# Designing a minibinder against UspA

The target is the universal stress protein UspA from Actinomycetes.

Target sequence: MDGKPVIVGVDGSPDSLRALRWAADYAQLVGAPLEAVITWEVETLYATTFAGAWDTTAVEQRHREFLDEAVTTALGDGAQVRTRVEKGNASEVLVRASEDAQMVVVGSRGHGGFAGMMLGSVSQHLVTHARCPVLVLPHKDRTKQ

Starting minibinder: MEIEVEEFELGGKTYLTILVFHPNGEVVILIIPPNVPDSEEVLEYFVKKLAKSNFEEFREEEFDRERRRR

A model of the two together, with the target as the first chain:
Amino acid sequence: MDGKPVIVGVDGSPDSLRALRWAADYAQLVGAPLEAVITWEVETLYATTFAGAWDTTAVEQRHREFLDEAVTTALGDGAQVRTRVEKGNASEVLVRASEDAQMVVVGSRGHGGFAGMMLGSVSQHLVTHARCPVLVLPHKDRTKQ
Amino acid sequence: MEIEVEEFELGGKTYLTILVFHPNGEVVILIIPPNVPDSEEVLEYFVKKLAKSNFEEFREEEFDRERRRR
């Protein structure tokens, strides 16, 4: 358990940045590797693919730059985190990744039907099919501050 | 820190959950899907680890730095 990575899904939302910070704190506590994953889909490229089907390298590079920036924003320069840019549906990628992880960490969005918590559609599919525990950070109430 | 263990049913399957209530008002929810083998052992493992989480100290320092800039 302790040797397997903690995996966090990053989509750039404020909730995903909170999830990234939490995952880093936990991974440090237990001495586990931290992996941050962003995904992109062929469907997102559909309209541009007919005009530039061979230009997927640029899309991957943009997502890598976005993920690197998200890591710097959440954790600061020099953070010890492996970054992964994966092609595919986000929930399917994270379900597959859960097979070799001790934990998958995600933020939540909107109201879901899961234990009275607000879950996005990606999070619901992940929780239903994951092969490891899924940690959800509910939306933080800004009025506390 | 307060930790609660609950279970609920969704789609005819039982899910185990750990709710962690930190004194700072943060809530963290760990969900153990039915597809996870040895779920009771997994539950015991994570109850121990989540009870010792210290993310509050790290997050409070970062939060204070942002406030100070304003």

All structures and outcomes here come from comparing computed models of the complex, not from measurement.

## The binder's helix and first strand

Trial 1 makes G25N/F46R/K49L. In the binder, Gly25 has no stable partner, Phe46 packs against target Met1, Met103 and Pro133, and Lys49 lies on target Tyr26 and Val30. The mutations seem to diminish predicted affinity, so the starting design remains the reference. Leu49 keeps the lysine's partners and Asn25 finds none, while Arg46 only grazes the target. Putting a charge on this nonpolar patch is the likely cost.

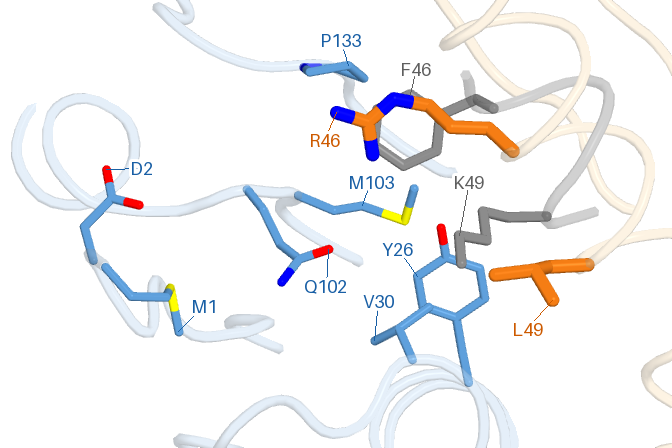
F46R/K49L near target Tyr26, Val30, Met103 and Pro133, with old side chains gray, new ones orange and target residues blue. Only one of the repeated predictions is pictured each time, with dashes for its possible hydrogen bonds; some don't hold up in repeat predictions, and the text doesn't count them.

Trial 2 is F8Q/L50I/F55M. Binder Phe8 rests on target Phe114 and Ala115, Leu50 on target Trp22 and Tyr26, and Phe55 brushes that same tryptophan. The variant performs worse than the reference in the model. None of the new side chains holds a contact, so lost hydrophobic packing probably explains the result.

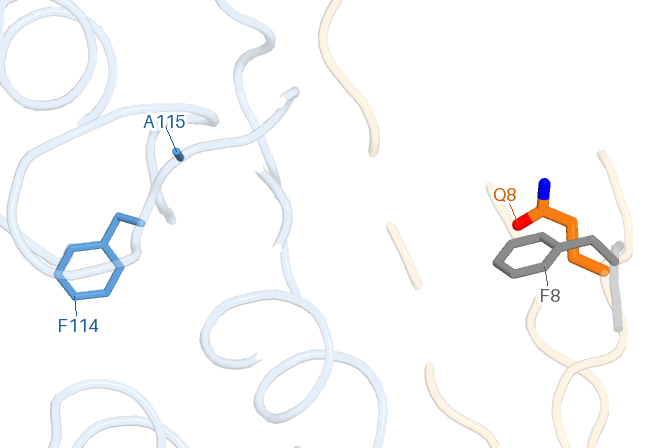
F8Q beside target Phe114 and Ala115.

Trial 3, F8V/Y45L/S53V, changes Phe8 again, along with Tyr45, which packs on target Met1 and Asp2 and hydrogen-bonds to the latter, and Ser53, which skims target Trp22 and Leu29. Predicted affinity is lower. The binder shifts, with Val8 still on target Phe114 and Val53 on target Trp22, but Leu45 hardly reaches the target. Losing the tyrosine's length and hydroxyl may outweigh the new packing.

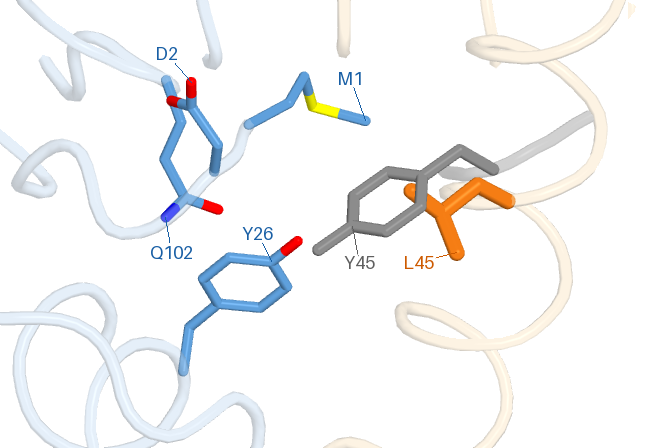
Y45L near target Met1, Asp2, Tyr26 and Gln102.

## The third strand and its neighbors

Trial 4 is L10K/I32L/R59H. Of these binder residues, only Ile32 has a steady partner, target Pro133. Introducing the mutations lowers predicted affinity. Leu32 still meets the proline, Lys10 reaches target Phe114 and His59 stays free, while binder Tyr45 loses its hydrogen bond to target Asp2. These contacts offer no clear culprit.

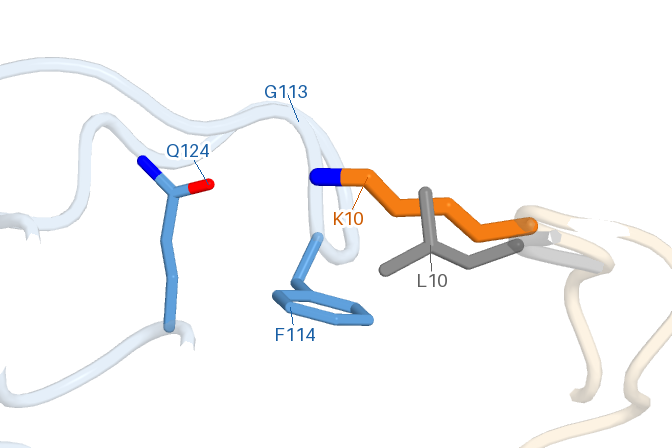
L10K near target Gly113, Phe114 and Gln124.

Trial 5, L10S/I32A/R67S, shrinks Ile32 on target Pro133, together with Leu10 and Arg67, which have no steady contacts. The computed consequence is greatly weakened binding, and the binder can no longer be placed reliably. Alanine may be too small to cover the proline, though the two serines could also contribute.

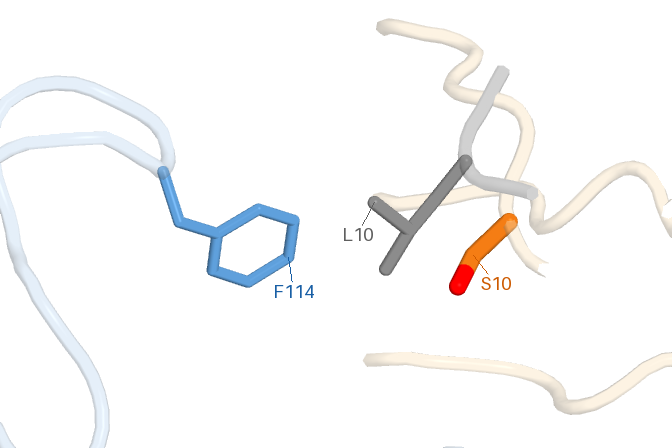
L10S near target Phe114.

Trial 6 rewrites the third strand with I29V/L30Y/I31A/I32Y. Binder Ile29 and Ile31 form backbone hydrogen bonds with target Val136 and Val134, respectively. Ile29 also packs on target Met117 and Pro138, and Ile31 on target Phe114 and Val127. Between and beside them, binder Leu30 and Ile32 meet target Pro133, with Leu30 also covering target Met103 and Leu135.

The variant is predicted to bind far less readily than the reference, and no trustworthy complex emerges. Side chains alternate between the faces of a strand, so these mutations shrink one face and enlarge the other, plausibly upsetting the pairing with the target.

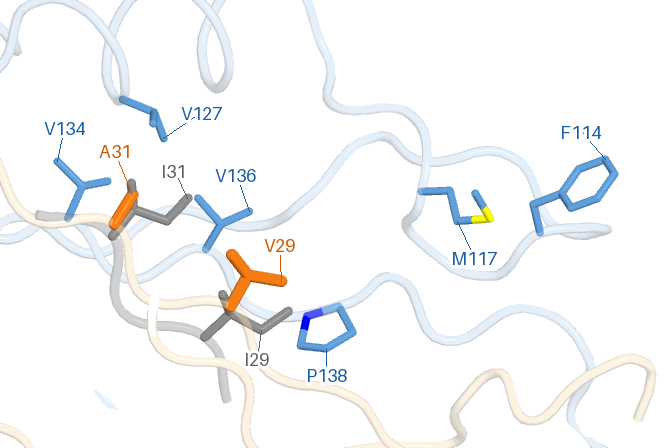
I29V/I31A among target Phe114, Met117, Val127, Val134, Val136 and Pro138.

Trial 7 is Y15F/E26D/V27I/I32M. Binder Tyr15 packs on target Val127 and Thr128, Glu26 forms a salt bridge with target Lys140, Val27 grazes target Pro138, and Ile32 covers target Pro133. The set appears to reduce predicted affinity. Asp26, Ile27 and Met32 keep much the same partners, but Phe15 retains only target Thr128. One possibility is that flexible methionine supports the strand less well than β-branched isoleucine.

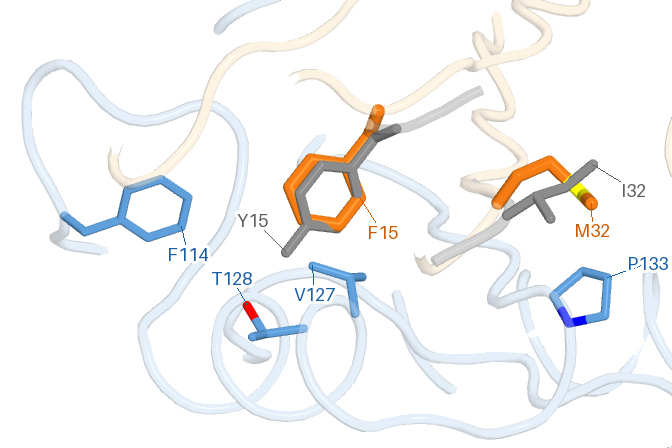
Y15F/I32M near target Phe114, Val127, Thr128 and Pro133.

Trial 8, F8I/I31K/K49Y, alters binder Phe8 and Ile31, which both touch target Phe114, and Lys49, which lies on target Tyr26 and Val30. The variant fares far worse than the reference in the model, with no dependable binding position. Lys31 is the main suspect, since it brings a charge into the hydrophobic site beside the paired backbones.

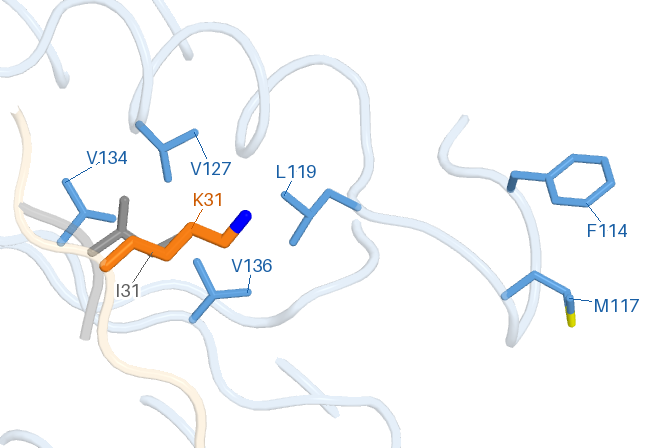
I31K among target Phe114, Met117, Leu119, Val127, Val134 and Val136.

Trial 9 is Y15F/F58W/F63L. Binder Tyr15 sits on target Val127 and Thr128, Phe58 touches target Asp25, and Phe63 has no partner. Predicted affinity is about the same, and the reference is kept. Phe15 again holds only target Thr128, and neither Trp58 nor Leu63 engages. The tyrosine hydroxyl and the contact at position 58 seem dispensable in this arrangement, which also makes Y15F an unlikely sole cause of the loss in trial 7.

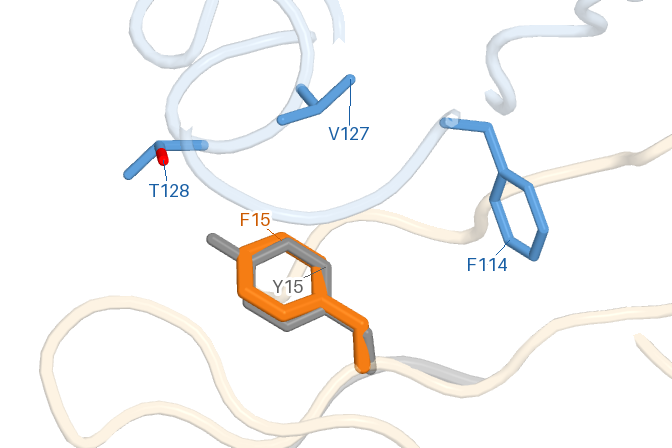
Y15F near target Phe114, Val127 and Thr128.

Trial 10 makes L30M/I32T/V42A/K49R. Binder Leu30, Ile32 and Val42 all converge on target Pro133, while Lys49 lies on target Tyr26 and Val30. These changes sharply lower predicted affinity and leave the binder's placement uncertain. Threonine and alanine both remove nonpolar surface around the proline, which may undo that cluster.

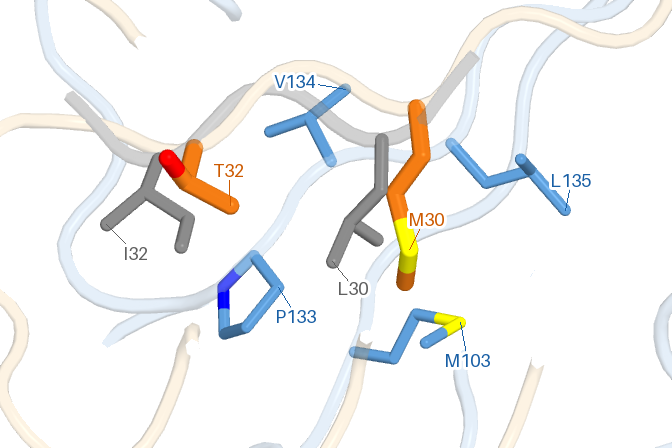
L30M/I32T beside target Met103, Pro133, Val134 and Leu135.

## Around target Trp22 and Thr128

Trial 11 is E26D/K49L/F58M. Binder Glu26 pairs with target Lys140, Lys49 lies on target Tyr26 and Val30, and Phe58 touches target Asp25. The predicted result is stronger binding, and this variant becomes the reference.

The binder settles into a new position. Asp26 forms salt bridges with target Arg18 and Lys140 and a hydrogen bond with target Trp22. Leu49 packs on target Trp22, Asp25 and Tyr26, while Met58 is free. Binder Leu10 and Tyr15 also gain packing and a backbone hydrogen bond, respectively, at target Thr128. Leucine plausibly suits the aromatic patch, and aspartate the basic residues nearby. Yet each appeared earlier in a losing set, so the benefit may depend on the combination.

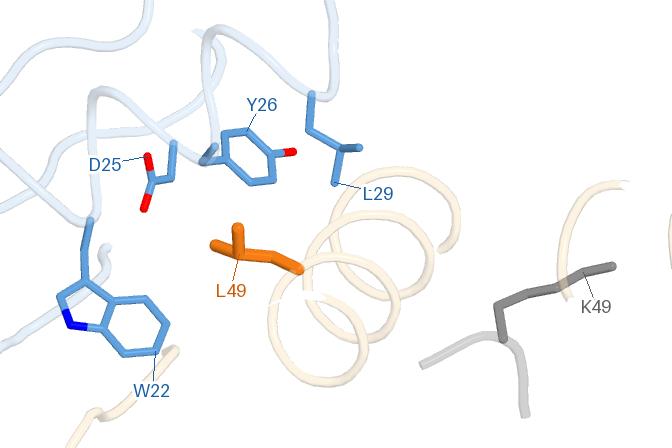
K49L beside target Trp22, Asp25, Tyr26 and Leu29, with the old binder laid onto the new pose.

Trial 12 is E4K/L10M/H22F/I31Y. Binder Glu4 has no partner, Leu10 touches target Thr128, His22 packs on target Trp22, and Ile31 on target Val127. The variant is expected to associate much less readily than the reference. Tyr31 keeps the backbone bond and adds packing on target Leu119 and Val136, and Met10 moves to target Gln124. However, the binder shifts, Phe22 loses its contact, and Asp26 lets go of target Arg18 and Trp22. The bulky tyrosine may gain local packing at the expense of the overall fit.

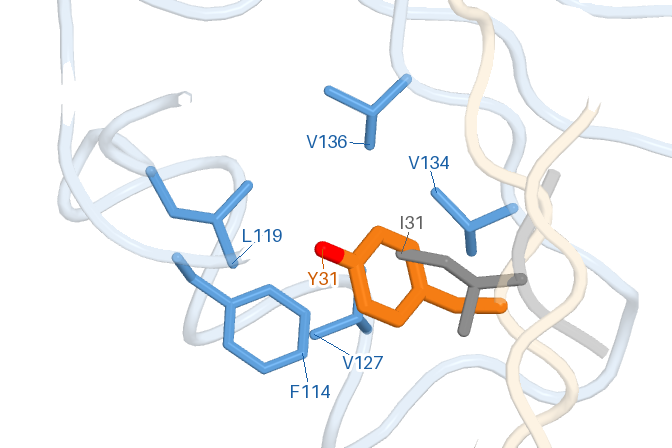
I31Y among target Phe114, Leu119, Val127, Val134 and Val136.

Trial 13 makes L10F/Y15S/P33D/L49V. Binder Leu10 and Tyr15 cover target Val127 and Thr128 between them, Pro33 rests on target Cys132, and Leu49 lies on the target's Trp22 patch. The set seems to diminish predicted affinity greatly. Phe10 finds target Val127, and Val49 keeps its patch and adds target Leu29, but Ser15 and Asp33 both lose contact. Replacing these two rings with small polar groups is the likely problem.

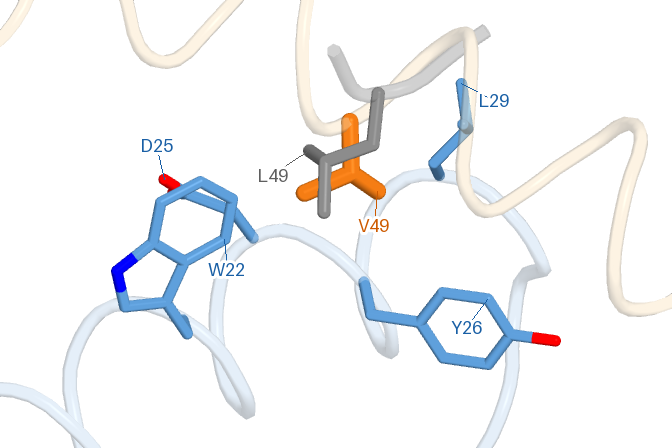
L49V beside target Trp22, Asp25, Tyr26 and Leu29.

Trial 14 is F8V/L10W/E60D. Binder Phe8 now touches target Met117, Leu10 touches target Thr128, and Glu60 has no partner. The variant outperforms the reference in the model and replaces it. Trp10 packs on target Gln124 and Thr128 and hydrogen-bonds to the threonine, while binder Tyr15 gains a bond to the backbone of target Val127. Since Val8 and Asp60 make no steady contact, the likeliest contributor is tryptophan, which combines a broad ring with a hydrogen-bond donor.

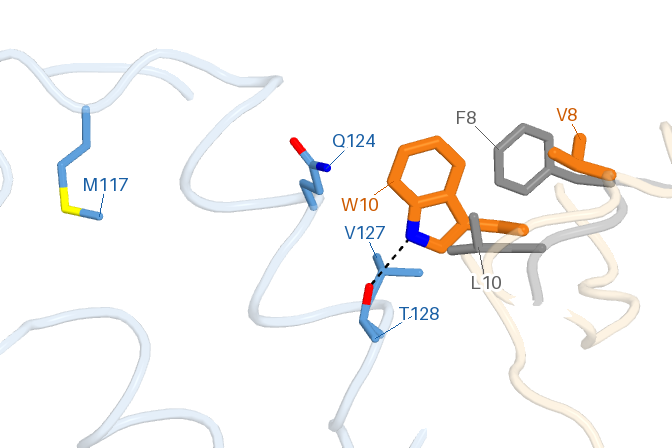
F8V/L10W near target Met117, Gln124, Val127 and Thr128.

## The paired strand and the flanking contacts

Trial 15 is E2L/I29L/R70K. Binder Glu2 and Arg70 have no partners, while Ile29 packs on target Pro138 and bonds to the backbone of target Val136. Predicted affinity is essentially unchanged, and the reference stands. Leu29 preserves the backbone bond and trades the proline for target Met117, apparently an even exchange. The mutated terminal residues remain unengaged.

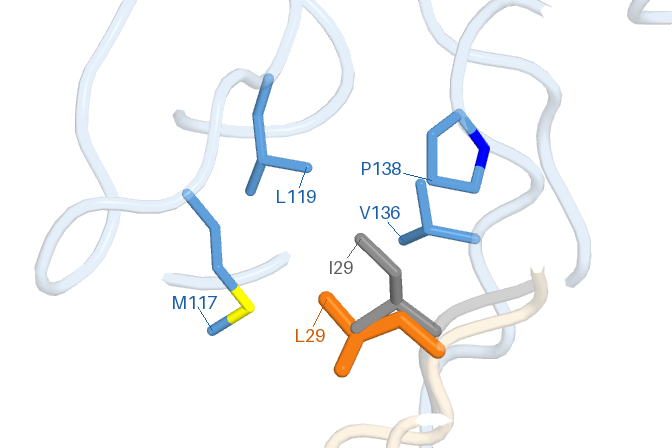
I29L among target Met117, Leu119, Val136 and Pro138.

Trial 16 makes V5L/H22Y/D38V/V42Q. Binder Val5 is free, His22 packs on target Trp22, Asp38 touches target Met1 and bonds to its backbone, and Val42 covers target Pro133. Introducing these mutations lowers predicted affinity steeply. Val38 and Gln42 lose contact, Tyr22 barely reaches its partner, and the shifted binder no longer holds target Thr128 with Trp10. Valine lacks aspartate's hydrogen-bonding side chain, and polar glutamine probably suits the proline poorly.

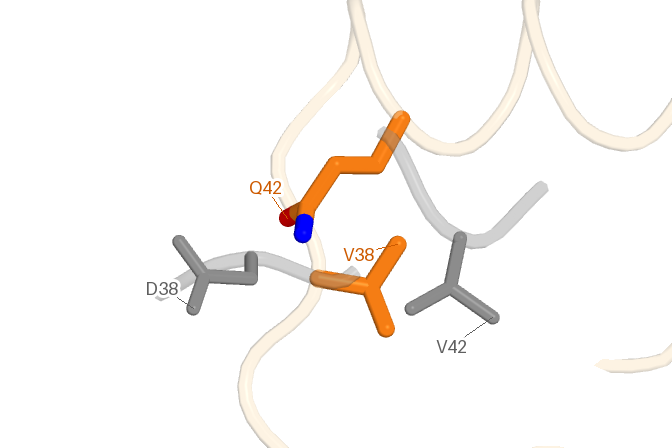
D38V/V42Q with the old binder laid onto the new pose and no target residue close enough to draw.

Trial 17 is W10Y/I32W/R70T. Binder Trp10 spans target Gln124 and Thr128, Ile32 covers target Pro133, and Arg70 is free. The modelled consequence is weaker binding. Tyr10 packs on target Phe114 and Thr128 and redirects its hydrogen bond to target Gln124, while binder Tyr15 loses its bond to target Val127. Trp32 still meets the proline. Tyrosine may reproduce tryptophan's geometry poorly, though the added bulk at 32 could share the blame.

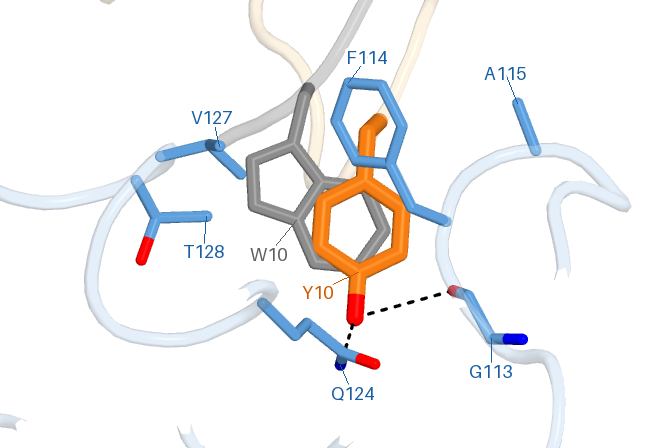
W10Y near target Phe114, Gln124, Val127 and Thr128.

## The helix near the target's N terminus

Trial 18 is E41D/Y45W/F46V/R70Q. Binder Glu41 touches target Met1, Tyr45 spans target Met1, Tyr26, Leu29 and Val30, Phe46 packs on target Leu135, and Arg70 is free. The variant is predicted to bind far less readily than the reference. Asp41 and Trp45 both lose target Met1, and binder Trp10 and His22 lose packing elsewhere. Val46 still touches target Leu135, but shortening positions 41 and 46 may leave the helix poorly seated.

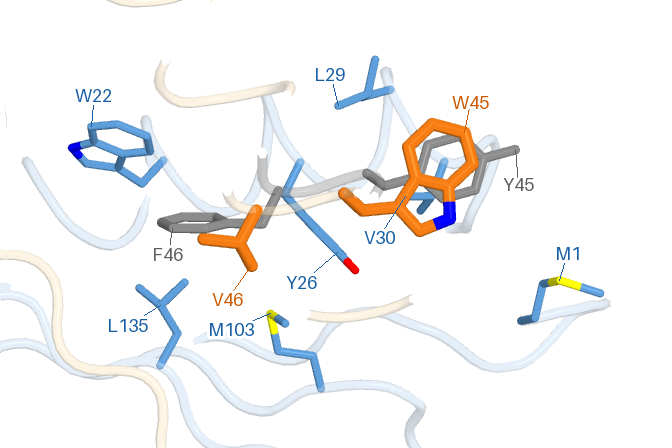
Y45W/F46V near target Met1, Trp22, Tyr26, Leu29, Val30, Met103 and Leu135.

Trial 19 is E2Q/G11R/E41L/Y45W. Binder Glu2 and Gly11 have no partners, Glu41 touches target Met1, and Tyr45 spans target Met1, Tyr26, Leu29 and Val30. The set seems to enhance predicted affinity and is carried forward. Trp45 keeps the tyrosine's partners, and Leu41 and Val42 join it on target Met1. Arg11 only skims target Gln124 and Thr128, but nearby binder Lys13 gains a bond to the threonine's backbone. Better nonpolar cover for the methionine may help. Given trial 18, any benefit from Trp45 appears to depend on its neighbors.

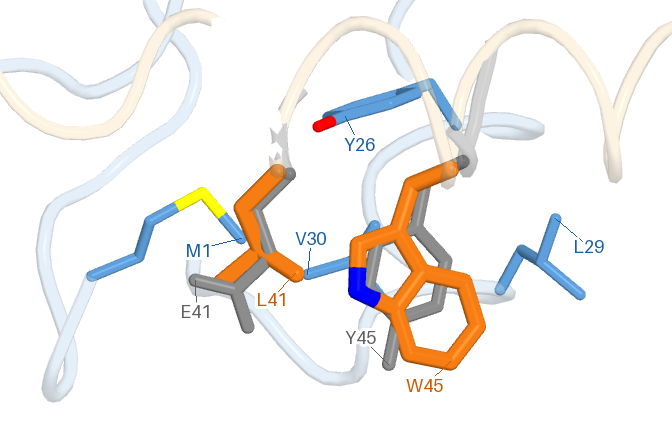
E41L/Y45W beside target Met1, Tyr26, Leu29 and Val30.

## What the predictions favor

The best design comes from trial 19 and carries E2Q/F8V/L10W/G11R/E26D/E41L/Y45W/K49L/F58M/E60D. It is predicted to bind far better than the starting design, with a confidently modelled interface.

Final sequence: MQIEVEEVEWRGKTYLTILVFHPNGDVVILIIPPNVPDSELVLEWFVKLLAKSNFEEMRDEEFDRERRRR

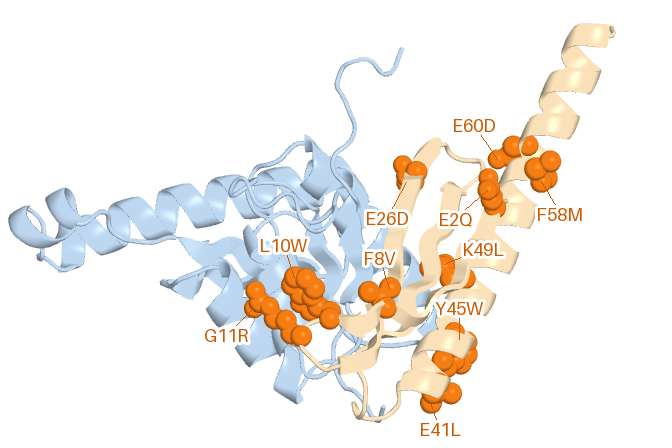
The final complex, with the target pale blue, the binder pale orange and side chains that differ from the start shown as orange spheres.

The predictions favor a binder strand that pairs with the backbone of target Val134 and Val136 and carries medium-sized aliphatic side chains. That means isoleucine or leucine at 29, leucine at 30, and isoleucine at 31 and 32. Every set that altered 30, 31 or 32 lost predicted affinity, although none changed one of these positions alone.

On the binder's helix, the models prefer hydrophobic cover: Leu41 and Val42 on target Met1, with Val42 also on target Pro133, a large aromatic at 45, Phe46 on target Leu135, and Leu49 and Leu50 on target Trp22. Polar contacts help hold the margins. Binder Asp26 reaches target Arg18 and Trp22, Asp38 lies against target Met1, and Trp10, Lys13 and Tyr15 hydrogen-bond around target Val127 and Thr128.

The predictions argue against charges at 31, 33 or 46, small or polar side chains around target Pro133, and losing the ring at 15. They also disfavor bulk that adds local contacts while displacing the rest of the binder.